# Editing a nanobody against a Verrucomicrobiaceae lipoprotein

The target was a lipoprotein from Verrucomicrobiaceae, possibly one domain of it: MKSLPLLALASLLLCSCSGTHSTIRDGYAYQMTEDQAGTLVDTVIRSNIVNDRMLPGSKLVASGYDRAMTDTQTYTATAVAVPRLNAYGFEVQHEGTMFNGPTKAKHIFATLNERAALVGPRVSVK

The starting nanobody, numbered sequentially along its chain: DVQLQESGGGLVQAGGSLRLSCAASGSISSNLVVGWWRQAPGKEREFVARIWDGTDTLLADSVKGRFTISIDSAENTLALQMNRLKPEDTAVYYCFAFGYGVYWGQGTQVTVSS

In silico complex, binder last:
């Protein structure tokens, strides 16, 4: 068995020391009720993770996680009220060591906005 | 595998009426949201109407007072009654439904002549 290259070993050490984190949002919201916004964040998170891996959330915040071997990735969707417009915008946060985390977070965000547009009119937040 | 099929489109003079229907292969009332979108040539898709959880209806401002959306649970169909049609209502109308998944029909053409 040949030894691992030094660069590959250094990459493994760097990955094990830190994960990735980001927040995805835009300047749009969708006219809907608080209950509808809460249902959307819950159902979209559930549809993107294994059901038994939901985390405790709140009315407007849903979280869940993926796990692969020793790696874990958490995804959190938040409905953010824009009261003057009777609307909700969405944010998706991800945190963890799985390399596909940022890509899946973008997918969850896109799914939220696609479904929100079927619930109510899109409005620009200014 | 849920299939949606629209019917009832066609050509009508301005001021006229059409009734669109959307038949589903699975239970339409088991979906969280059912509704209609439309797309005119060269334009982006536009929200028309939807029913949330079987009871909470919303219509776009441009069709309020002219269009009515309803579910016939016995026939397992979604309907869009369109009255006082205008040329700007000309579009392909799409039925949609979603719960955990999203399903779309193939579209039905509505043409309103002046």
């Amino acid at each position: 068995m040949k030894s691992l290259p030094l660069l590959a070993l250094a990459s493994l050490l760097l990955c094990s020391c830190s994960g990735t984190h980001s927040t995805i949002r835009d300047g749009y919201a969708y006219q809907m009720t608080e209950d509808q916004a809460g249902t959307l964040v819950d159902t979209v998170i559930r549809s993107n993770i294994v059901n038994d891996r939901m985390l405790p959330g709140s009315k407007l915040v849903a979280s869940g996680y993926d796990r692969a071997m020793t790696d874990t990735q958490t995804y959190t969707a938040t409905a953010v009220a824009v009261p003057r417009l009777n609307a909700y915008g969405f944010e998706v946060q991800h945190e963890g060591t799985m390399f596909n985390g940022p890509t899946k977070a973008k997918h969850i965000f896109a799914t939220l906005n696609e479904r929100a547009a079927l619930v109510g009119p899109r409005v620009s937040v200014k | 595998d849920v299939q949606l099929q629209e019917s009832g489109g066609g050509l009508v003079q301005a001021g006229g009426s059409l009734r669109l229907s959307c038949a589903a292969s699975g239970s339409i009332s088991s979906n969280l949201v059912v509704g209609w979108w439309r797309q005119a040539p060269g334009k982006e898709r536009e929200f028309v109407a939807r029913i949330w959880d079987g009871t909470d209806t919303l219509l776009a401002d441009s069709v309020k007072g002219r269009f009515t959306i309803s579910i016939d649970s016995a026939e397992n169909t979604l309907a869009l009654q369109m009255n006082r049609l205008k040329p700007e209502d000309t579009a392909v109308y799409y039925c949609f439904a979603f719960g955990y998944g999203v399903y779309w029909g193939q579209g039905t053409q509505v043409t309103v002549s002046s």

All structures and effects on binding here are a computer model's best guesses, not measurements.

## D56M/F98A

D56M/F98A gave a large predicted loss against the starting design. The binder's Asp56, in CDR2, had hydrogen-bonded to target Gln36, while its Phe98, in CDR3, had rested against target Leu40, Arg115, Leu118 and Val119. Methionine is a poor hydrogen-bond partner, and alanine leaves most of a phenyl ring's space empty. Either could have mattered, but the variant had no reliable pose to inspect.

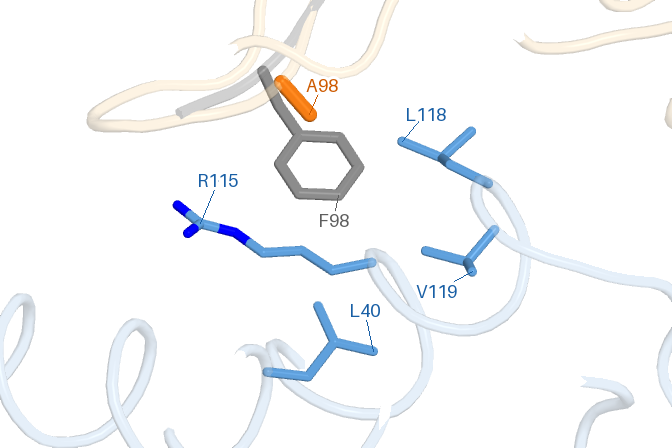
F98A is laid onto the earlier pose, with the old side chain gray, the new one orange and target Leu40, Arg115, Leu118 and Val119 blue. Only one of the repeated predictions is pictured each time, with dashes for its possible hydrogen bonds; the description keeps to bonds found in a majority of the models.

## R50W/V102E

R50W/V102E was predicted to weaken binding greatly. In CDR2, Arg50 had touched target Val119 and hydrogen-bonded to its backbone, a bond that a rigid indole probably could not reproduce. In CDR3, Val102 had leaned on target Arg115. Glutamate might seem a natural partner for that arginine, but target Glu114 lay nearby too, and no convincing complex emerged.

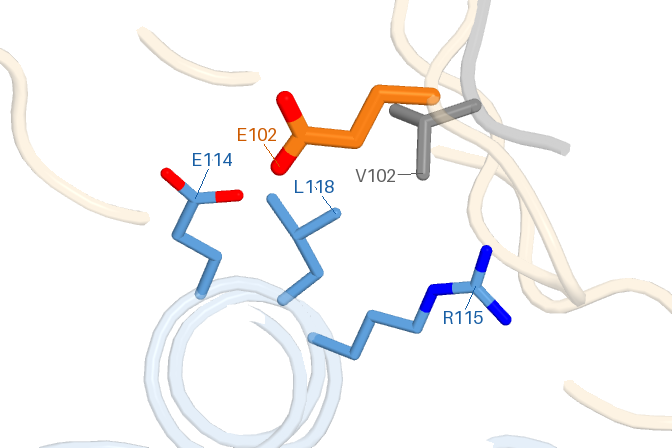
V102E is overlaid on the earlier pose near target Glu114, Arg115 and Leu118.

## W52Y/D53R/Y100D/G101R

The predicted loss from W52Y/D53R/Y100D/G101R was large, and the pose became uncertain. The binder's Trp52 had spanned target Gln36, Thr39 and Val119, and tyrosine offers a smaller, more polar ring. Its CDR2 neighbor Asp53 had made no lasting contact. In CDR3, Tyr100 had formed a backbone hydrogen bond to target Arg115, which Gly101 only grazed. Lost ring surface and altered loop charge were both plausible causes.

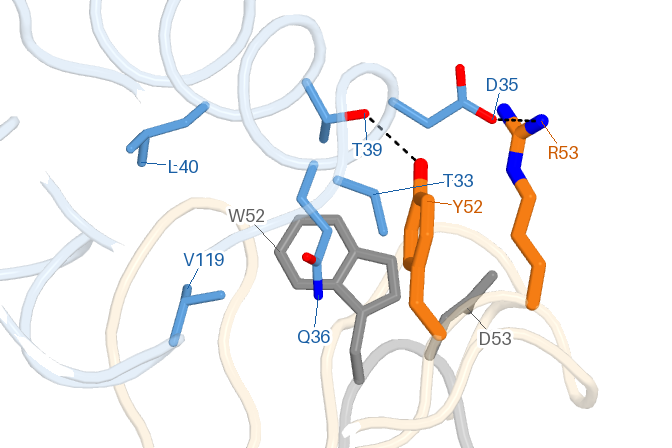
W52Y and D53R are shown with target Thr33, Asp35, Gln36, Thr39, Leu40 and Val119.

## L58S/F96L

With L58S/F96L, predicted binding fell sharply and the model could not place the nanobody reliably. Leu58 in CDR2 had brushed target Val119 and the loop residues Gly120 and Pro121, while Phe96 in CDR3 had sat against target Leu118. Both edits trimmed hydrophobic surface, though leucine at least stayed nonpolar. The pairing left it open which one mattered.

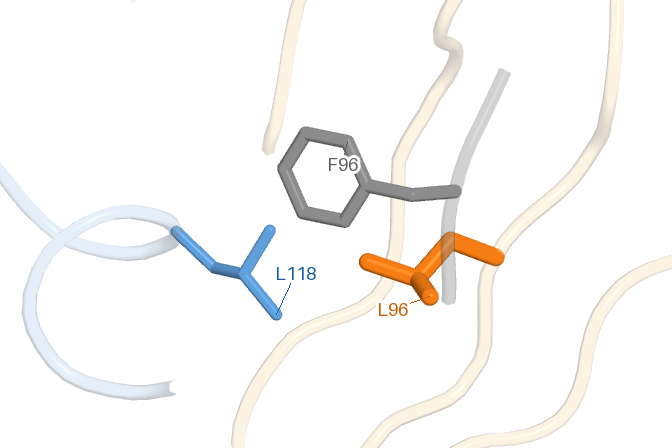
F96L is shown beside target Leu118.

## L32D/G99S

L32D/G99S brought a large predicted loss. Leu32 in CDR1 had lain against target Thr39, where aspartate would put a charge that is costly to shield from water. The binder's Gly99 had hydrogen-bonded through its backbone to target Arg115. Serine has the same backbone groups but less freedom to bend, so it may have reshaped CDR3. No trustworthy pose was available to check this.

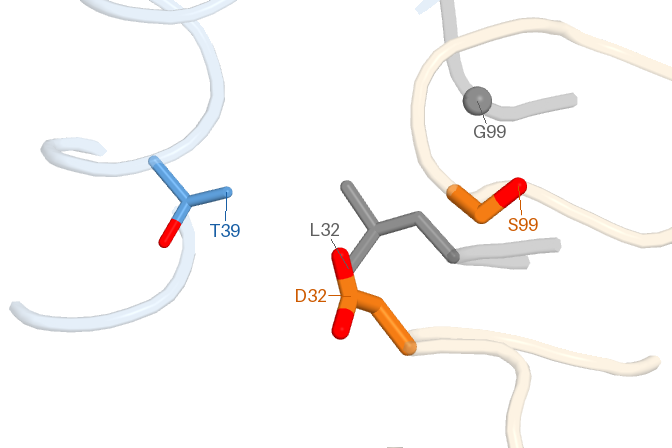
L32D and G99S are shown with target Thr39.

## L32F/W52R/G99K/G101L

Binding was predicted to be far weaker with L32F/W52R/G99K/G101L, and the docking was unresolved. The binder's Leu32 and Trp52 had shared target Thr39, and these edits enlarged the first and made the second flexible and charged. Both CDR3 glycines next to target Arg115 also gained side chains, one of them positive. Crowding, repulsion and lost packing could all have contributed.

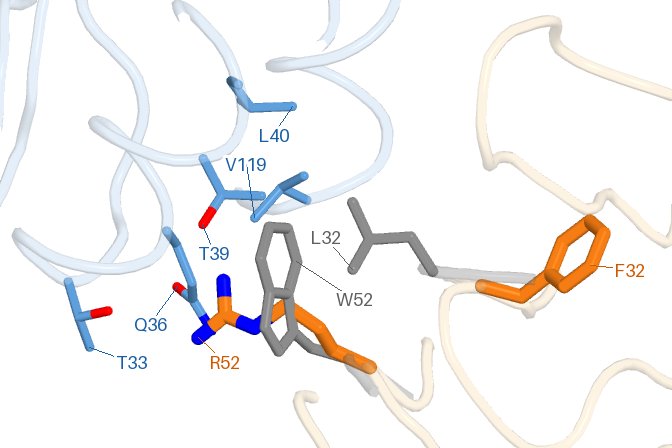
W52R and L32F are superimposed on the earlier pose by target Thr33, Gln36, Thr39, Leu40 and Val119.

## W52S/Y100T

W52S/Y100T also produced a large predicted loss, with no dependable pose. Serine could cover little of the surface that the binder's Trp52 had occupied across target Gln36, Thr39 and Val119. Threonine could in principle keep the backbone bond from binder position 100 to target Arg115, although its branching close to the backbone may have favored another loop shape.

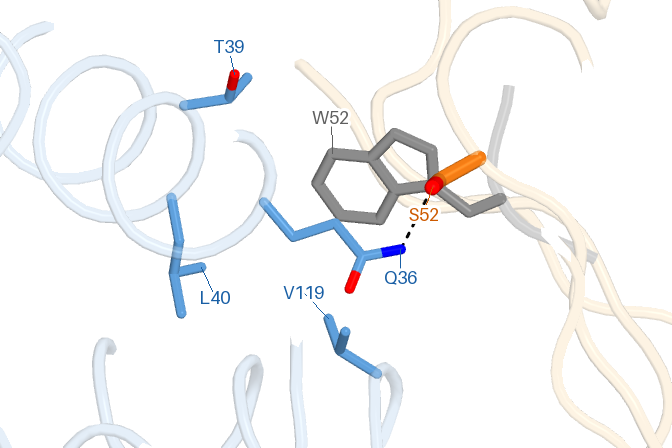
W52S is shown against target Gln36, Thr39, Leu40 and Val119.

## R50F/W52S/L58M/F98N

R50F/W52S/L58M/F98N was predicted to weaken binding severely. All of the replaced binder residues had touched target Val119, Leu58 only lightly. Phenylalanine could not supply Arg50's hydrogen bond, and serine and asparagine put small polar groups where aromatic rings had been. Stripping one patch so thoroughly may explain why the model found no settled arrangement.

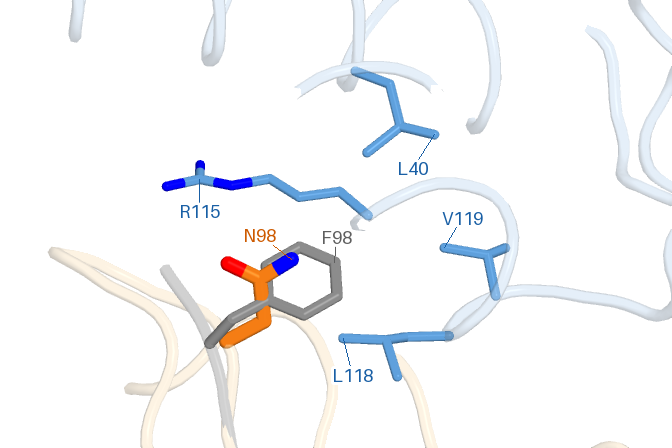
F98N is placed on the earlier pose among target Leu40, Arg115, Leu118 and Val119.

## W52T/F98V

A large predicted loss followed W52T/F98V, again without a credible pose. The binder's Trp52 and Phe98 had together covered helical target surface that included Gln36, Thr39, Leu40, Leu118 and Val119. Threonine and valine are short and branch near the backbone, so they probably lacked the reach, even though valine kept position 98 hydrophobic.

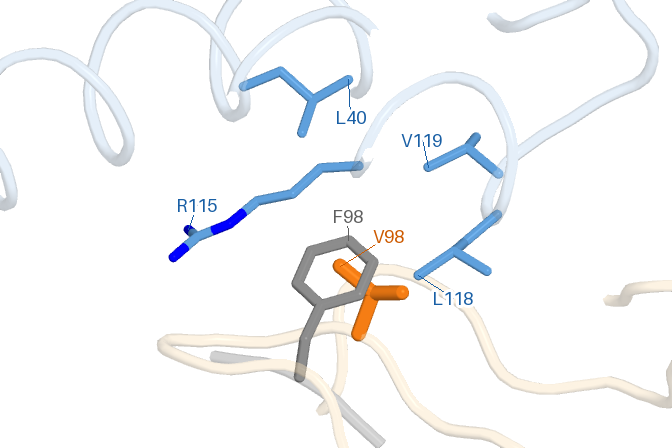
F98V is shown with target Leu40, Arg115, Leu118 and Val119.

## G54N/Y100R

G54N/Y100R gave a predicted gain and became the running best. Binder position 54, in CDR2, made no steady contact before or after, and Arg100 kept Tyr100's backbone hydrogen bond to target Arg115. The differences lay elsewhere: the binder's framework Phe47 settled against target Val119, Gly120 and Pro121, while its Phe98 left Val119. This suggested a small shift in seating, but the contacts did not reveal which edit caused it.

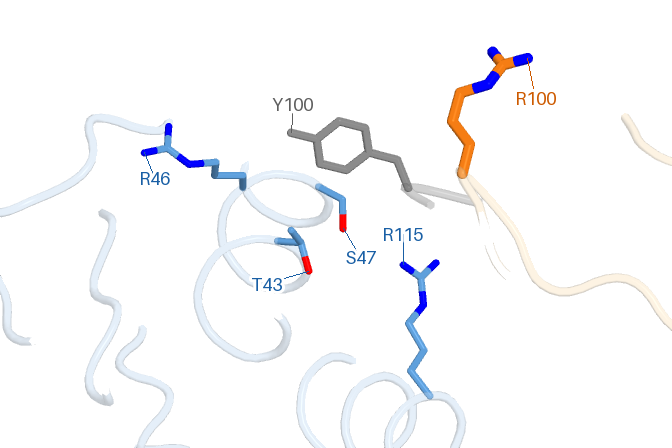
Y100R is shown near target Thr43, Arg46, Ser47 and Arg115.

## R50K/R100N

Against the new running best, R50K/R100N was a large predicted loss with an uncertain pose. Lysine preserved the charge of the binder's Arg50, but it is shorter and lacks the flat guanidinium group, so it may have missed the backbone of target Val119. Asparagine also shortened the binder residue whose backbone had bonded to target Arg115, so lysine could not be blamed alone.

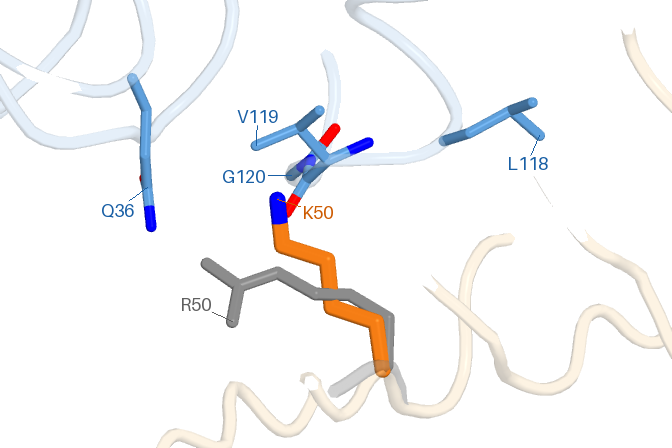
R50K is laid over the earlier pose with target Gln36, Leu118, Val119 and Gly120.

## V33P/L58I/F96L/G99N

Predicted binding dropped steeply with V33P/L58I/F96L/G99N, and no clear pose remained. Of the replaced binder residues, only Phe96 had made firm contact, with target Leu118. Val33 in CDR1 had skimmed target Leu118 and Val119, Leu58 had skimmed target Gln31 and Val119 through Pro121, and Gly99 now only grazed target Arg115. Adding proline and removing glycine both restrict a backbone, so the damage may have come through loop shape.

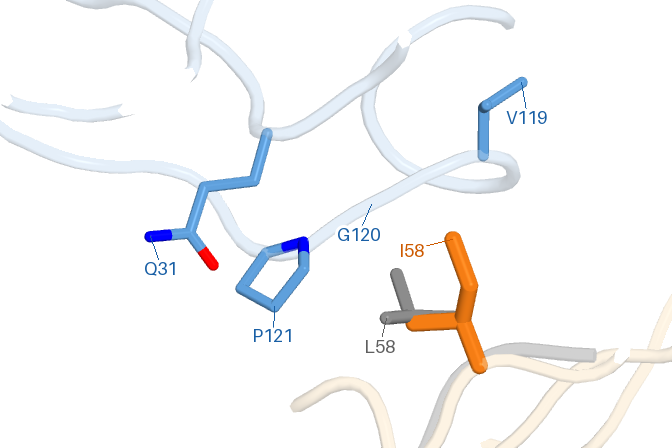
L58I is overlaid on the earlier pose beside target Gln31, Val119, Gly120 and Pro121.

## V33W/D56H

V33W/D56H was predicted to weaken binding markedly and left the docking in doubt. The binder's Val33 had only lightly touched target Leu118 and Val119, but a light contact does not guarantee room for tryptophan. Histidine can form hydrogen bonds, yet its ring may not have matched the geometry with which the binder's Asp56 had met target Gln36.

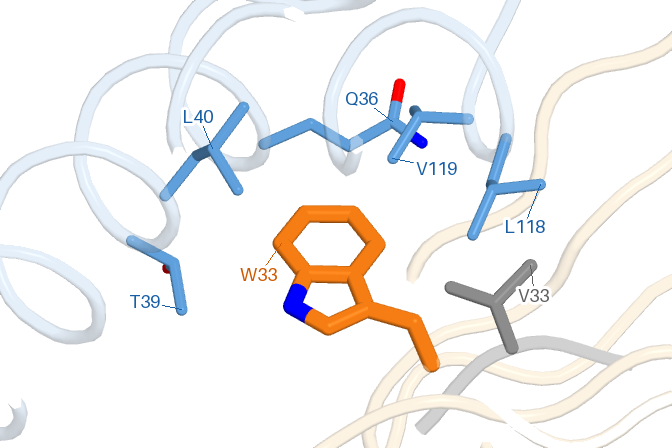
V33W is shown with target Gln36, Thr39, Leu40, Leu118 and Val119.

## F98Q/R100Y

F98Q/R100Y gave a predicted loss, though the complex kept a definable pose. The binder's Gln98 still lay against target Arg115 but gave up Phe98's contacts with target Leu40 and Leu118, plausibly because an amide suits leucines poorly. The restored Tyr100 kept the backbone bond to Arg115, while binder Phe47 slipped off target Val119 and Gly120. Since R100Y undid part of the earlier winning pair, either edit could have been responsible.

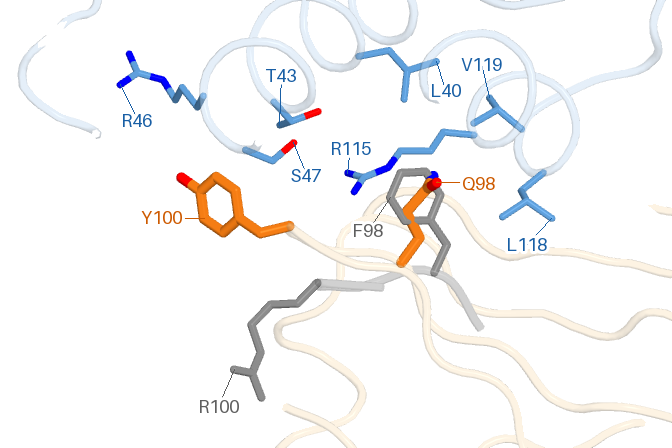
F98Q and R100Y are shown with target Leu40, Thr43, Arg46, Ser47, Arg115, Leu118 and Val119.

## L32F/V33P/W52I/L58R

The model predicted a large loss for L32F/V33P/W52I/L58R and could not settle on a complex. The binder's Leu32, Val33 and Leu58 had made only glancing contacts in the running best, whereas Trp52 had lain firmly across target Gln36, Thr39 and Val119. Isoleucine kept the hydrophobic character without the broad, flat face. A remodelled CDR1, or a new charge near target Val119, may also have counted.

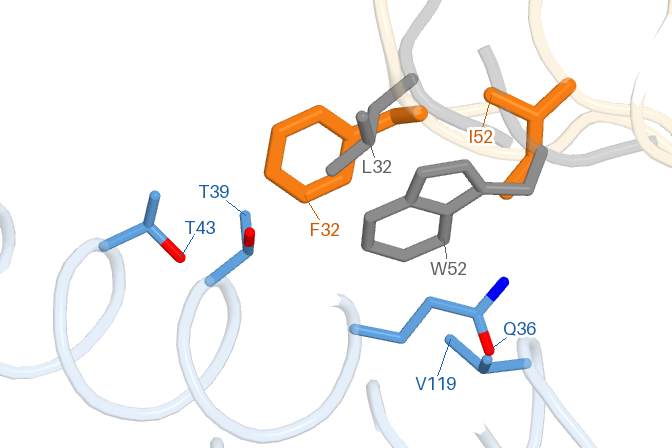
L32F and W52I are set onto the earlier pose near target Gln36, Thr39, Thr43 and Val119.

## D53G/F98L

D53G/F98L was predicted to strengthen binding greatly and became the running best. The binder's Leu98 kept contact with target Arg115 but, unlike Phe98, did not firmly engage target Leu40 or Leu118. Position 53 still made no steady contact. Elsewhere, binder Leu32 closed on target Thr39 and binder Val102 met target Glu114, while Phe47 left the target's Val119, Gly120 and Pro121.

These contacts did not readily explain so large a gain. A smaller side chain at 98, or a more flexible and less negative CDR2, may have let the nanobody seat better.

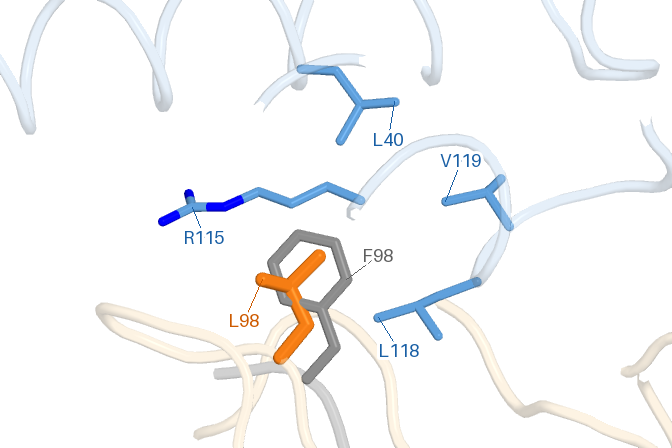
F98L is shown among target Leu40, Arg115, Leu118 and Val119.

## N31F/D56N/T57I/F96L

N31F/D56N/T57I/F96L added a predicted gain and was carried forward as the running best. Binder positions 31, in CDR1, and 57, in CDR2, stayed without steady contacts. Asn56, close to aspartate in shape, kept the hydrogen bond to target Gln36, and Leu96 took over Phe96's contact with target Leu118. The binder's Trp52 gained target Leu40 and its Leu98 gained Leu118, while Val102 lost target Glu114 and framework Trp104 lost Leu118.

Closer packing on the target's leucines may have helped. F96L had also appeared in two losing variants, a reminder that a group's outcome is no verdict on each member.

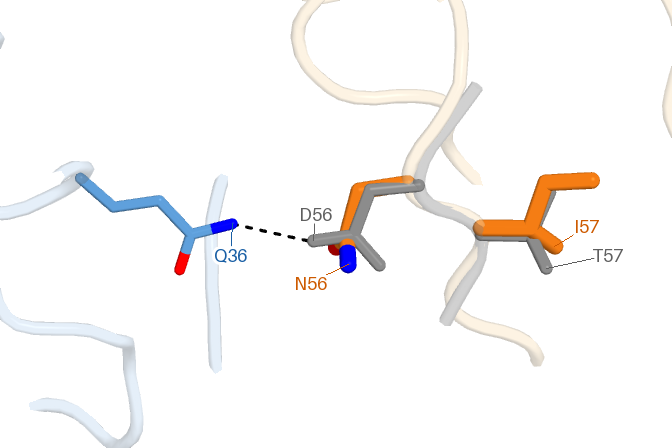
D56N and T57I are shown with target Gln36.

## L32S/L58F

Relative to that design, L32S/L58F was a large predicted loss with no secure pose. Serine probably could not fill the space where the binder's Leu32 had met target Thr39. Phenylalanine added bulk where binder Leu58 had just brushed target Val119, Gly120 and Pro121, and it may have crowded that edge.

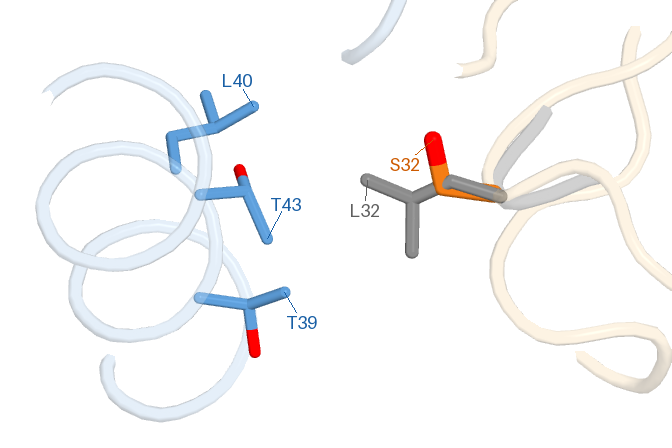
L32S is superimposed on the earlier pose by target Thr39, Leu40 and Thr43.

## W52L/L58F/L96E/L98V

W52L/L58F/L96E/L98V was predicted to weaken binding drastically, and its placement was unreliable. Leucine offered less surface than the binder's Trp52 had spread over target Gln36, Thr39, Leu40 and Val119. Glutamate put a charge where Leu96 had met target Leu118, valine shortened Leu98's reach toward target Arg115 and Leu118, and Phe58 again enlarged a peripheral residue. Any of these could have unseated the nanobody.

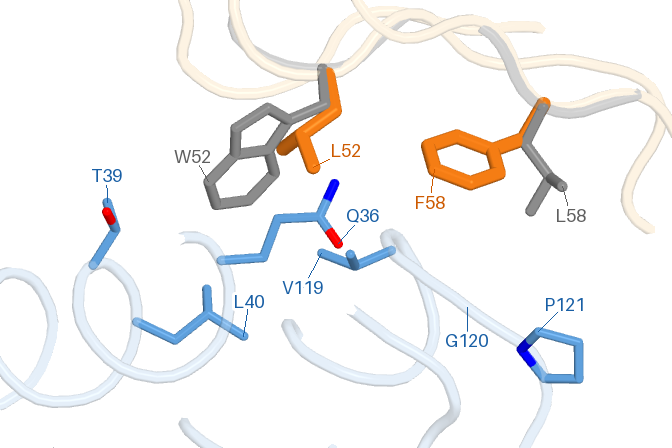
W52L and L58F are laid onto the earlier pose with target Gln36, Thr39, Leu40, Val119, Gly120 and Pro121.

## The best design and what the target wants

The best design carried N31F/D53G/G54N/D56N/T57I/F96L/F98L/Y100R, with a confidently modelled interface and a large predicted gain over the start: DVQLQESGGGLVQAGGSLRLSCAASGSISSFLVVGWWRQAPGKEREFVARIWGNTNILLADSVKGRFTISIDSAENTLALQMNRLKPEDTAVYYCLALGRGVYWGQGTQVTVSS

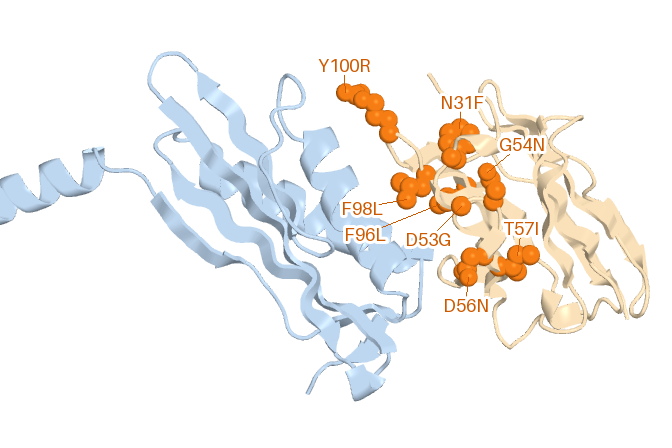
The whole final complex is shown with the target pale blue, the binder pale orange and the side chains that differ from the start as orange spheres.

The predictions favor nonpolar cover for a mostly helical patch on the target. Target Leu118 was met by the binder's framework Trp37 and by Leu96, Leu98 and Val102 in CDR3. Binder Trp52 spanned target Gln36, Thr39, Leu40 and Val119, with Leu32 also on Thr39. Position 52 appears to need a broad aromatic face, since every variant replacing that tryptophan fared far worse. At 98, which also touched target Arg115, the predictions favor leucine, with phenylalanine workable. Shorter or polar residues there appeared only in losing variants.

They also favor keeping the hydrogen bonds around this patch. These ran from binder Arg50 to the backbone of target Val119, from an asparagine or aspartate at binder position 56 to target Gln36, and from the backbone of binder position 100, arginine in the best design, to target Arg115.

The predictions argue against shrinking Trp52, replacing Arg50, putting acidic residues at binder positions 32, 96 or 102, or giving up the CDR3 glycines at 99 and 101. Even the lightly touching Val33 and Leu58 were never changed in a winning variant. No edit was tried alone, so these preferences are inferences from combinations, and they favor modest changes that preserve the nonpolar core and its hydrogen bonds.